The target is a globin from Pseudoalteromonas.

Target sequence: MSITPYQYQLLTQTLASIRPNFHGFCTSWYNQIQHYDLRMQIPTNVGQLIIWEHQIFDFVQNCVMRIPQQSNLLHYLQKQRCTLLFMGTSEKDISVLLFTFTATLKSHLGRHFTTAAKNAWNKALLLIENMLRFELFKKTNIVGLQEFKRAQQQAN

Starting minibinder: DFEEKKRLFDEFKATGDEEVLNELLALIKEEQGSPSDFSPLLFFLGSTIENPRLLAIFYRAEAKLYEEQREEENR

Modelled complex:
Amino acid sequence: MSITPYQYQLLTQTLASIRPNFHGFCTSWYNQIQHYDLRMQIPTNVGQLIIWEHQIFDFVQNCVMRIPQQSNLLHYLQKQRCTLLFMGTSEKDISVLLFTFTATLKSHLGRHFTTAAKNAWNKALLLIENMLRFELFKKTNIVGLQEFKRAQQQAN
Amino acid sequence: DFEEKKRLFDEFKATGDEEVLNELLALIKEEQGSPSDFSPLLFFLGSTIENPRLLAIFYRAEAKLYEEQREEENR
Repeated sequence: MSITPYQYQLLTQTLASIRPNFHGFCTSWYNQIQHYDLRMQIPTNVGQLIIWEHQIFDFVQNCVMRIPQQSNLLHYLQKQRCTLLFMGTSEKDISVLLFTFTATLKSHLGRHFTTAAKNAWNKALLLIENMLRFELFKKTNIVGLQEFKRAQQQAN
Repeated sequence: DFEEKKRLFDEFKATGDEEVLNELLALIKEEQGSPSDFSPLLFFLGSTIENPRLLAIFYRAEAKLYEEQREEENR
């Protein structure tokens, strides 16, 4: 793992800086997500959507907090596996969620989202994405994952 | 395991059988251990139930699970 203690500090500081306007951040993030056709099911009821927003942000925060001890991160992702599978989460959904999270960080924080913080988040989200894809798809459908990769190559 | 949980949830939605639901909730509690780990799953499952009678059964069973968890933690 290449995430340094300084980069980890930047991740936690970024999350703390979002907290004063947490609802505004989540609203912006949800609006970014809606530009894409997700396969996963997201609540449409307003009250349920607010709870979902808190849960998905807590998911990201819980992943970040466990980065220094990747065995803890893996264990956390294993506990979340059934929830994500019940939602119908695809590999594409994971990529969209993490990409839009970074885009929302930039738009929400503006100049306070430094190049150093951006680099730290790119490394962290790549790590989380890789571990999540392994947990959700390698153990559940290895043949399906291989077919997806082949189809993606053929489209290029 | 996801497949067994999905089978039980689908059966509950089809039959309204509270015993099937209690079996599902016991599996979820056993595998995930604490409310912070299983609450997101329970929230999502509840959010997919459109039948109000089934939803009432679901919320009652969920409330009992949380009460049992609180009592275990306070011992």

All structures and outcomes here are computed by a structure prediction model, not measured, so real binding may differ.

The first variant carries F43R, in the binder's third helix, and is predicted to bind far worse than the starting design. F43 nestles against the target's P43, Q48, I51, W52 and Q55, whereas arginine only grazes Q55. A new contact between binder S47 and target Q48 does not make up the difference. The likely lesson is that this patch suits a flat, nonpolar ring much better than a flexible chain with a charged tip. The starting design remains the baseline.

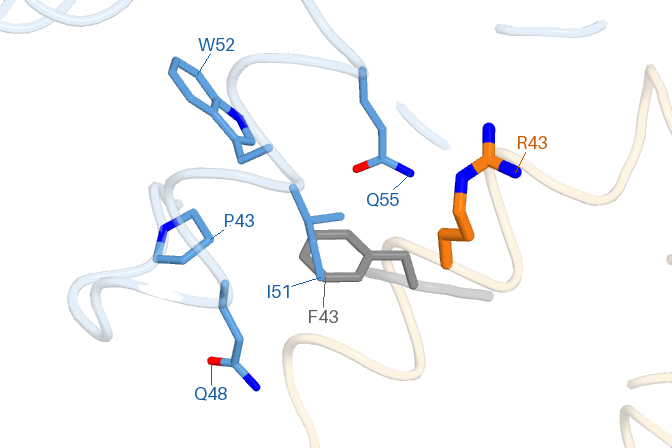
F43R, with the old side chain in gray, the new one in orange and target residues P43, Q48, I51, W52 and Q55 in blue. These views use one predicted model apiece and draw its polar contacts as dashes; the text counts only contacts that most of the models share.

With K6M, in the first helix, predicted binding is far worse. Lysine and methionine both lie against the target's F86, so the contacts do not explain the drop. The replacement does remove a positive charge, which might matter to the binder's own helix, but that is a guess. K6 stays.

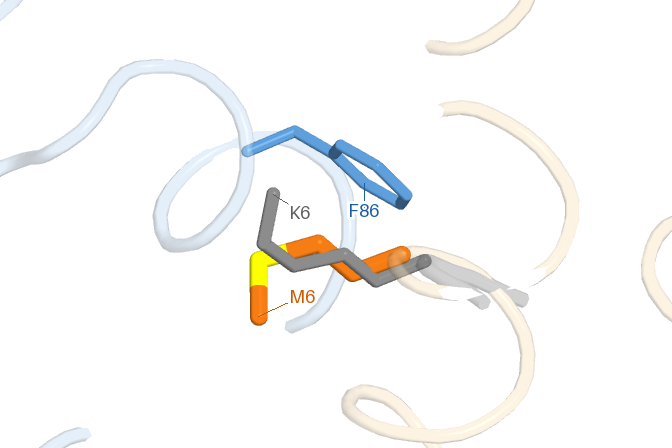
K6M beside the target's F86.

F2I+K6L+Q32D is also predicted to bind far worse. In the baseline, F2 covers the target's C82, L85 and F86, K6 leans on the same F86, and Q32 hydrogen-bonds to the backbone of target K79. The model cannot place the variant with confidence, so there are no new contacts to compare, and the loss cannot be assigned to any one replacement.

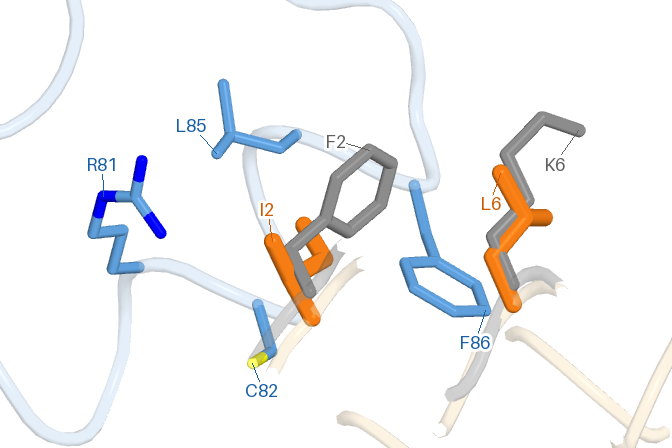
F2I and K6L near target residues R81, C82, L85 and F86.

Q32I, in the second helix, is predicted to bind better. Isoleucine gives up glutamine's hydrogen bond to the backbone of target K79 and only brushes that residue. Meanwhile, binder D37 gains a backbone hydrogen bond with target Q80. The benefit may therefore be indirect, with a nonpolar side chain at position 32 letting the neighboring helix settle more favorably. Losing a hydrogen bond need not hurt, since polar groups can also bond to water. Q32I becomes the baseline.

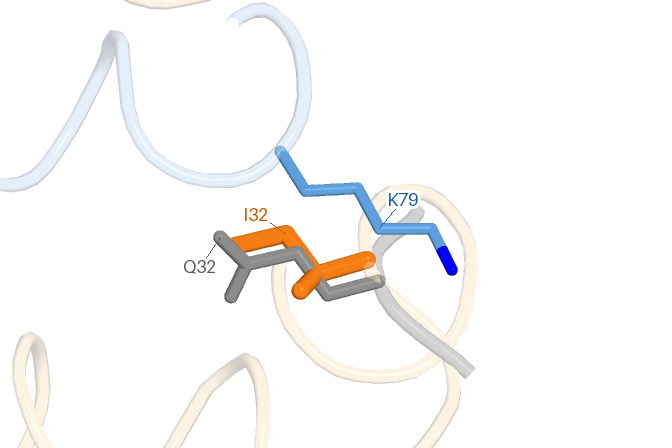
Q32I next to the target's K79.

The next variant, L41N, is expected to bind far worse than this new baseline. L41 projects from the third helix onto the target's C82, T83 and F86, and with asparagine there, no reliable bound arrangement emerges. The two side chains are similar in shape, which points to polarity as the problem: an amide is costly to bury against a largely nonpolar surface. Leucine is kept.

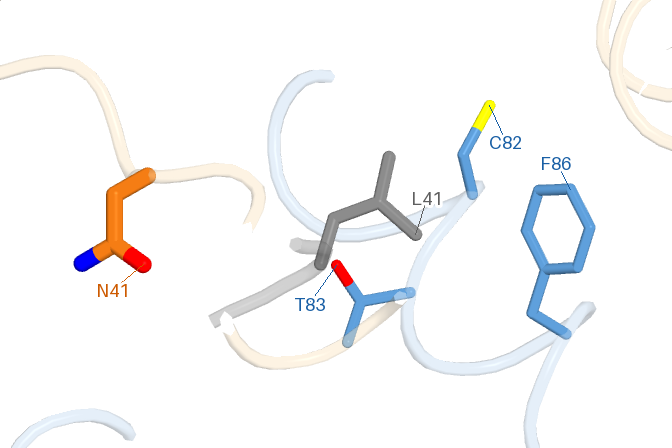
L41N laid onto the earlier design's pose, with target residues C82, T83 and F86.

F2V makes predicted binding far worse. Valine still reaches the target's C82 and L85 but loses the contact that phenylalanine makes with F86. The backbone hydrogen bond between binder D37 and target Q80 also disappears. A short, branched side chain seems unable to span the stretch of target helix that the ring covers, and the baseline keeps F2.

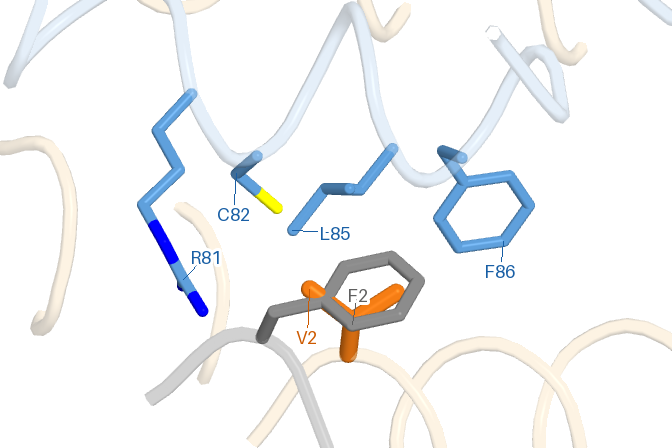
F2V alongside target residues R81, C82, L85 and F86.

For F2Y+F9I+D37V, the model again predicts far worse binding. Y2 holds on to the target's L85 and F86 but not C82, and I9 only skims F86, where F9 rests firmly. V37 has no lasting contact, giving up aspartate's packing and salt bridge with target K79 and the backbone hydrogen bond with Q80. Binder L41 gains a backbone hydrogen bond with target T83. Since all three replaced positions lose something, any of them could be responsible.

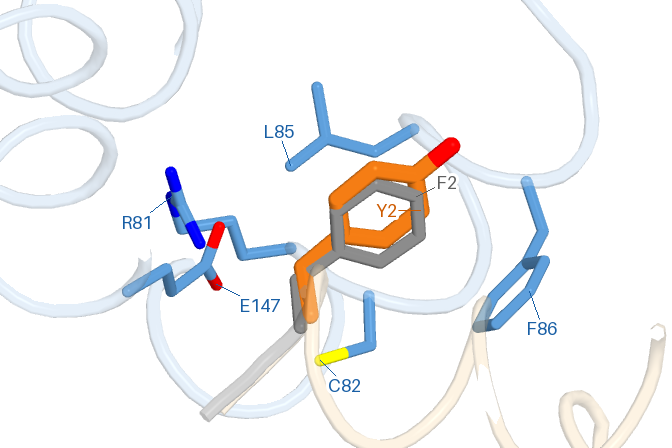
F2Y, with the old binder laid onto the new pose, near target residues R81, C82, L85, F86 and E147.

L25M+I32F+K64R is predicted to bind worse. Binder positions 25 and 64 make no consistent contact with the target before or after. F32 presses on target K79 more fully than isoleucine does, but binder D37 loses its backbone hydrogen bond with target Q80. The bulky ring may nudge the third helix, or the other two replacements may act through the binder's fold. This variant cannot separate those possibilities, and it is set aside.

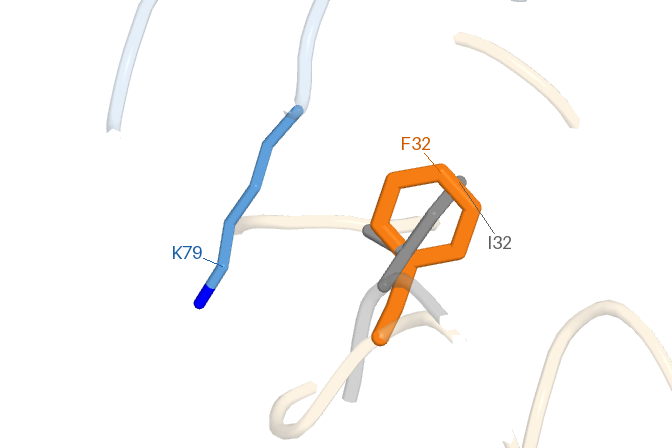
I32F beside the target's K79.

On its own, F9I gives worse predicted binding. Isoleucine sits against the target's F86 as phenylalanine does, binder I32 moves into fuller contact with target K79, and binder L41 gains a backbone hydrogen bond with target T83. Nothing in these contacts accounts for the decline, a reminder that added contacts do not guarantee a better design. F9 is retained.

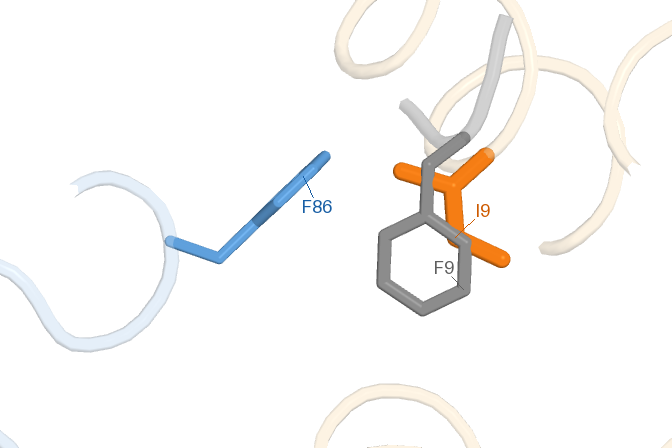
F9I and the target's F86.

D37G, in the third helix, is predicted to bind far worse. Glycine has no side chain to lie along target K79 or pair with its charge, and the bond with Q80 goes too. The effects spread: binder F9 comes away from target F86, while binder F38 meets target Q55 and binder L41 gains its backbone bond with target T83. The lost grip on K79 is a plausible cause, perhaps compounded by glycine's tendency to loosen helices.

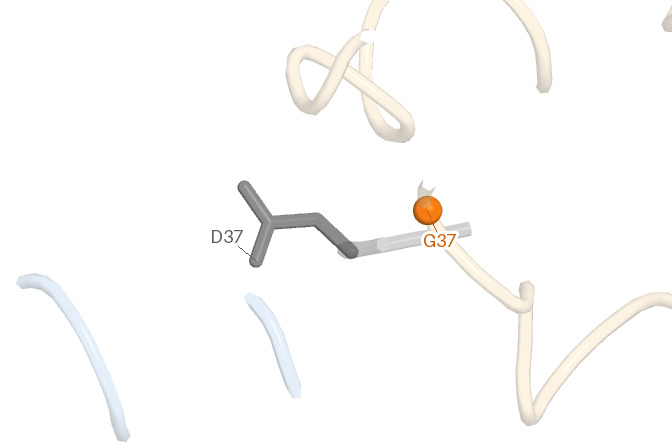
D37G, with the old binder laid onto the new pose and no target residue close enough to be drawn.

With F43Y, the design is expected to bind worse. Tyrosine preserves the contacts with the target's Q48, I51 and Q55 but loses P43 and W52, and binder D37 no longer bonds to target Q80. The only chemical difference is a hydroxyl group, which presumably needs room or a polar partner and shifts the ring. The penalty is smaller than with arginine, consistent with tyrosine keeping more of the original fit.

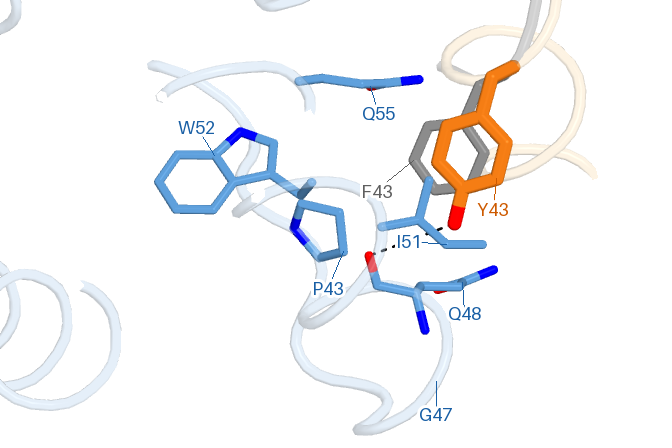
F43Y among target residues P43, G47, Q48, I51, W52 and Q55.

D37Y leaves predicted binding about the same. The salt bridge with target K79 and the backbone hydrogen bond with Q80 are gone, but tyrosine still lies against K79 and also reaches target Y76. Binder E31 and I32 each gain a backbone hydrogen bond with K79 as well. Set beside D37G, this suggests that position 37 can do without a negative charge if its side chain still engages K79. With no clear gain, the baseline keeps D37.

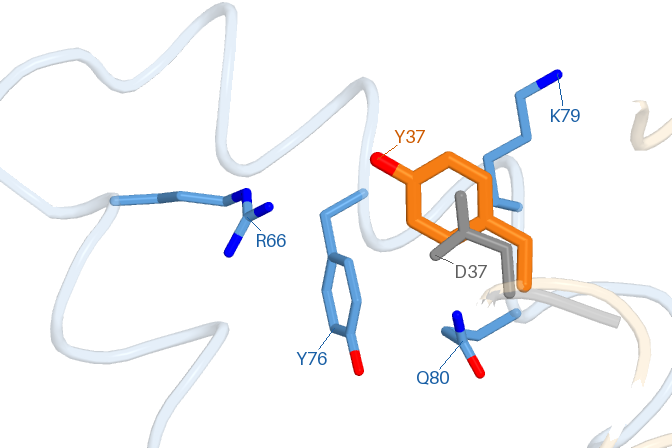
D37Y near target residues R66, Y76, K79 and Q80.

I32L+D37N+F44V is predicted to bind better. L32 rests against target K79, which isoleucine only brushes. N37 forgoes the salt bridge but stays against K79 and hydrogen-bonds to target Q80. V44 keeps phenylalanine's contacts with the target's F86 and M87 while letting go of its Q41, and binder L41 gains a backbone hydrogen bond with target T83. A smaller residue at 44 might let the third helix sit closer, but no variant isolates these replacements, so the credit belongs to the set. All three enter the baseline.

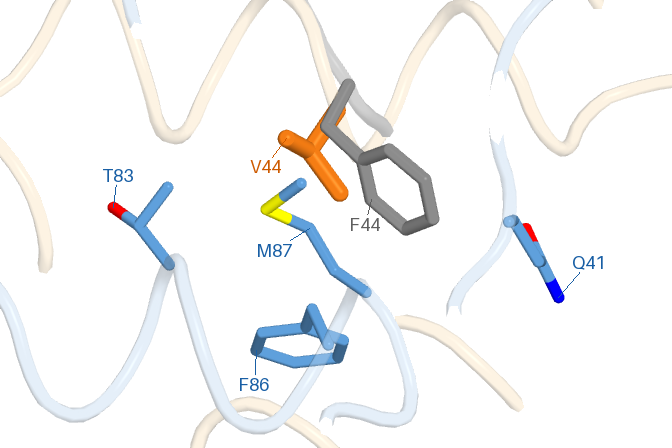
F44V with target residues Q41, T83, F86 and M87.

F9I, now made on the updated baseline, is predicted to bind about as well as that design. Here F9 only grazes the target's F86, and isoleucine makes fuller contact without any clear benefit. The same replacement is unfavorable on the previous baseline, so its effect appears to depend on its surroundings. Perhaps the ring matters less once it is only loosely engaged. The baseline is unchanged.

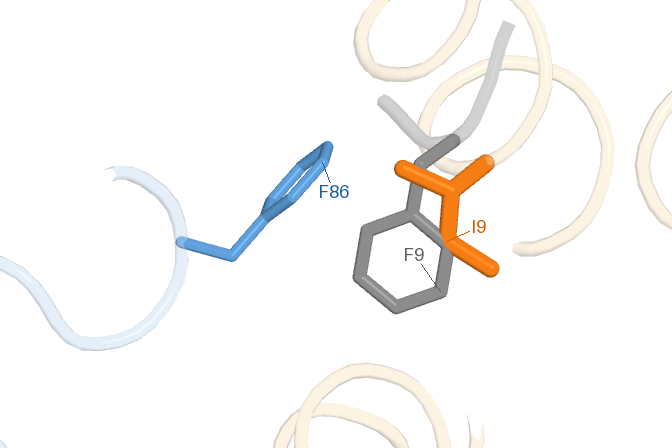
F9I on the updated baseline, beside the target's F86.

Predicted binding for F9L+L32P+L41F is far worse. The model finds no dependable placement, so it is unclear what becomes of the light touch of F9 on target F86, the contact of L32 with target K79, or the seat of L41 on target C82, T83 and F86. Proline could disrupt the second helix, and phenylalanine could crowd the space that L41 fills, but neither is tested alone.

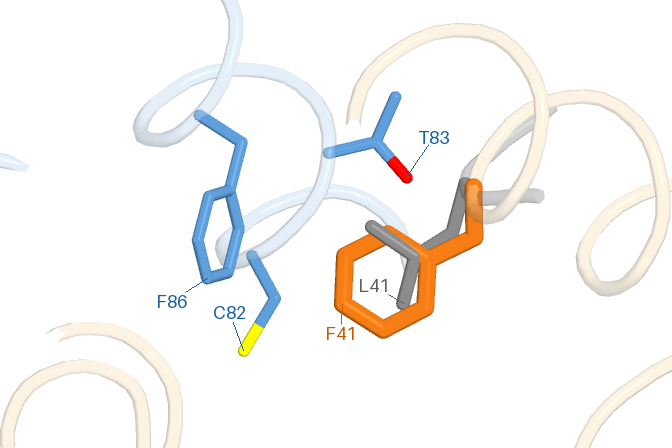
L41F near target residues C82, T83 and F86.

F2L+K5R+L45I is likewise expected to bind far worse. All three original residues touch the target's F86, with F2 and K5 also meeting its C82 and F2 reaching its L85. The variant yields no trustworthy complex to inspect. Each replacement keeps the broad character of its side chain, nonpolar or positive, so the result hints that shape matters around F86, though it does not show at which position.

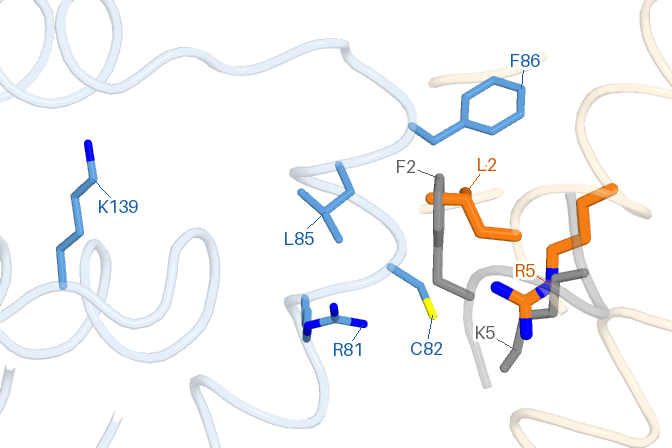
F2L and K5R with target residues R81, C82, L85, F86 and K139.

N37S+P40Q+F43L is predicted to bind far worse. S37 hardly reaches target K79 and lacks asparagine's hydrogen bond to Q80. Q40, like the proline it replaces, only skims the target's Q55, Q80 and T83. Of the broad patch under F43, leucine retains just target I51. Binder V44 picks up target T83, but binder L41 loses its backbone bond there and binder L32 slips off target K79. The smaller side chains at 37 and 43 are the likeliest causes, although their effects cannot be separated.

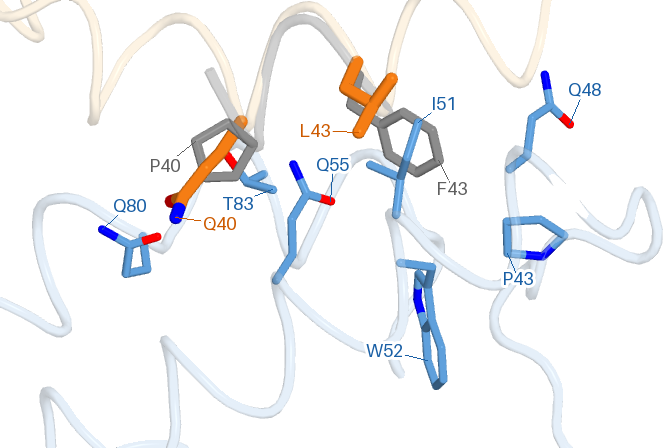
F43L and P40Q among target residues P43, Q48, I51, W52, Q55, Q80 and T83.

The best design overall is the baseline produced by Q32I and then I32L+D37N+F44V, which differs from the start by Q32L+D37N+F44V. It is predicted to bind better than the starting design, and its interface is modeled with confidence.

Final sequence: DFEEKKRLFDEFKATGDEEVLNELLALIKEELGSPSNFSPLLFVLGSTIENPRLLAIFYRAEAKLYEEQREEENR

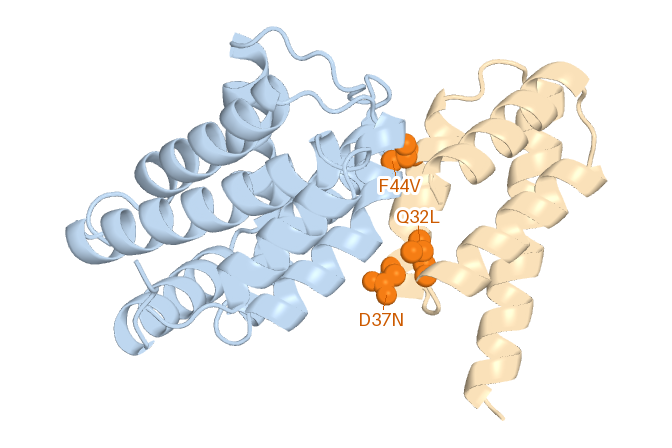
The whole final complex, with the target in pale blue, the binder in pale orange and the side chains that differ from the start as orange spheres.

The predictions favor a binder that covers three areas of this globin. The first is the largely nonpolar surface around target F86, including C82, T83, L85 and M87. Binder F2, L41, V44 and L45 gather there, along with K5 and K6. Phenylalanine is preferred to valine at position 2, leucine to asparagine at 41, and lysine to methionine at 6, the last for reasons the contacts do not reveal. Position 44 can be a small nonpolar residue, at least alongside L32 and N37, and in that setting position 9 accepts either phenylalanine or isoleucine.

The second area is the target's P43, Q48, I51, W52 and Q55, best served by a plain phenylalanine ring at binder position 43. The third is the target's K79 and Q80. Here the predictions favor an aliphatic residue at binder position 32 and a side chain at 37 that lies against K79, ideally with a hydrogen bond to Q80, while the salt bridge appears optional.

For predicted binding, the changes to avoid are adding a charge or a hydroxyl at binder position 43, making 41 polar, shrinking 2 and stripping the side chain from 37. Even conservative replacements around target F86 deserve caution when several are made at once.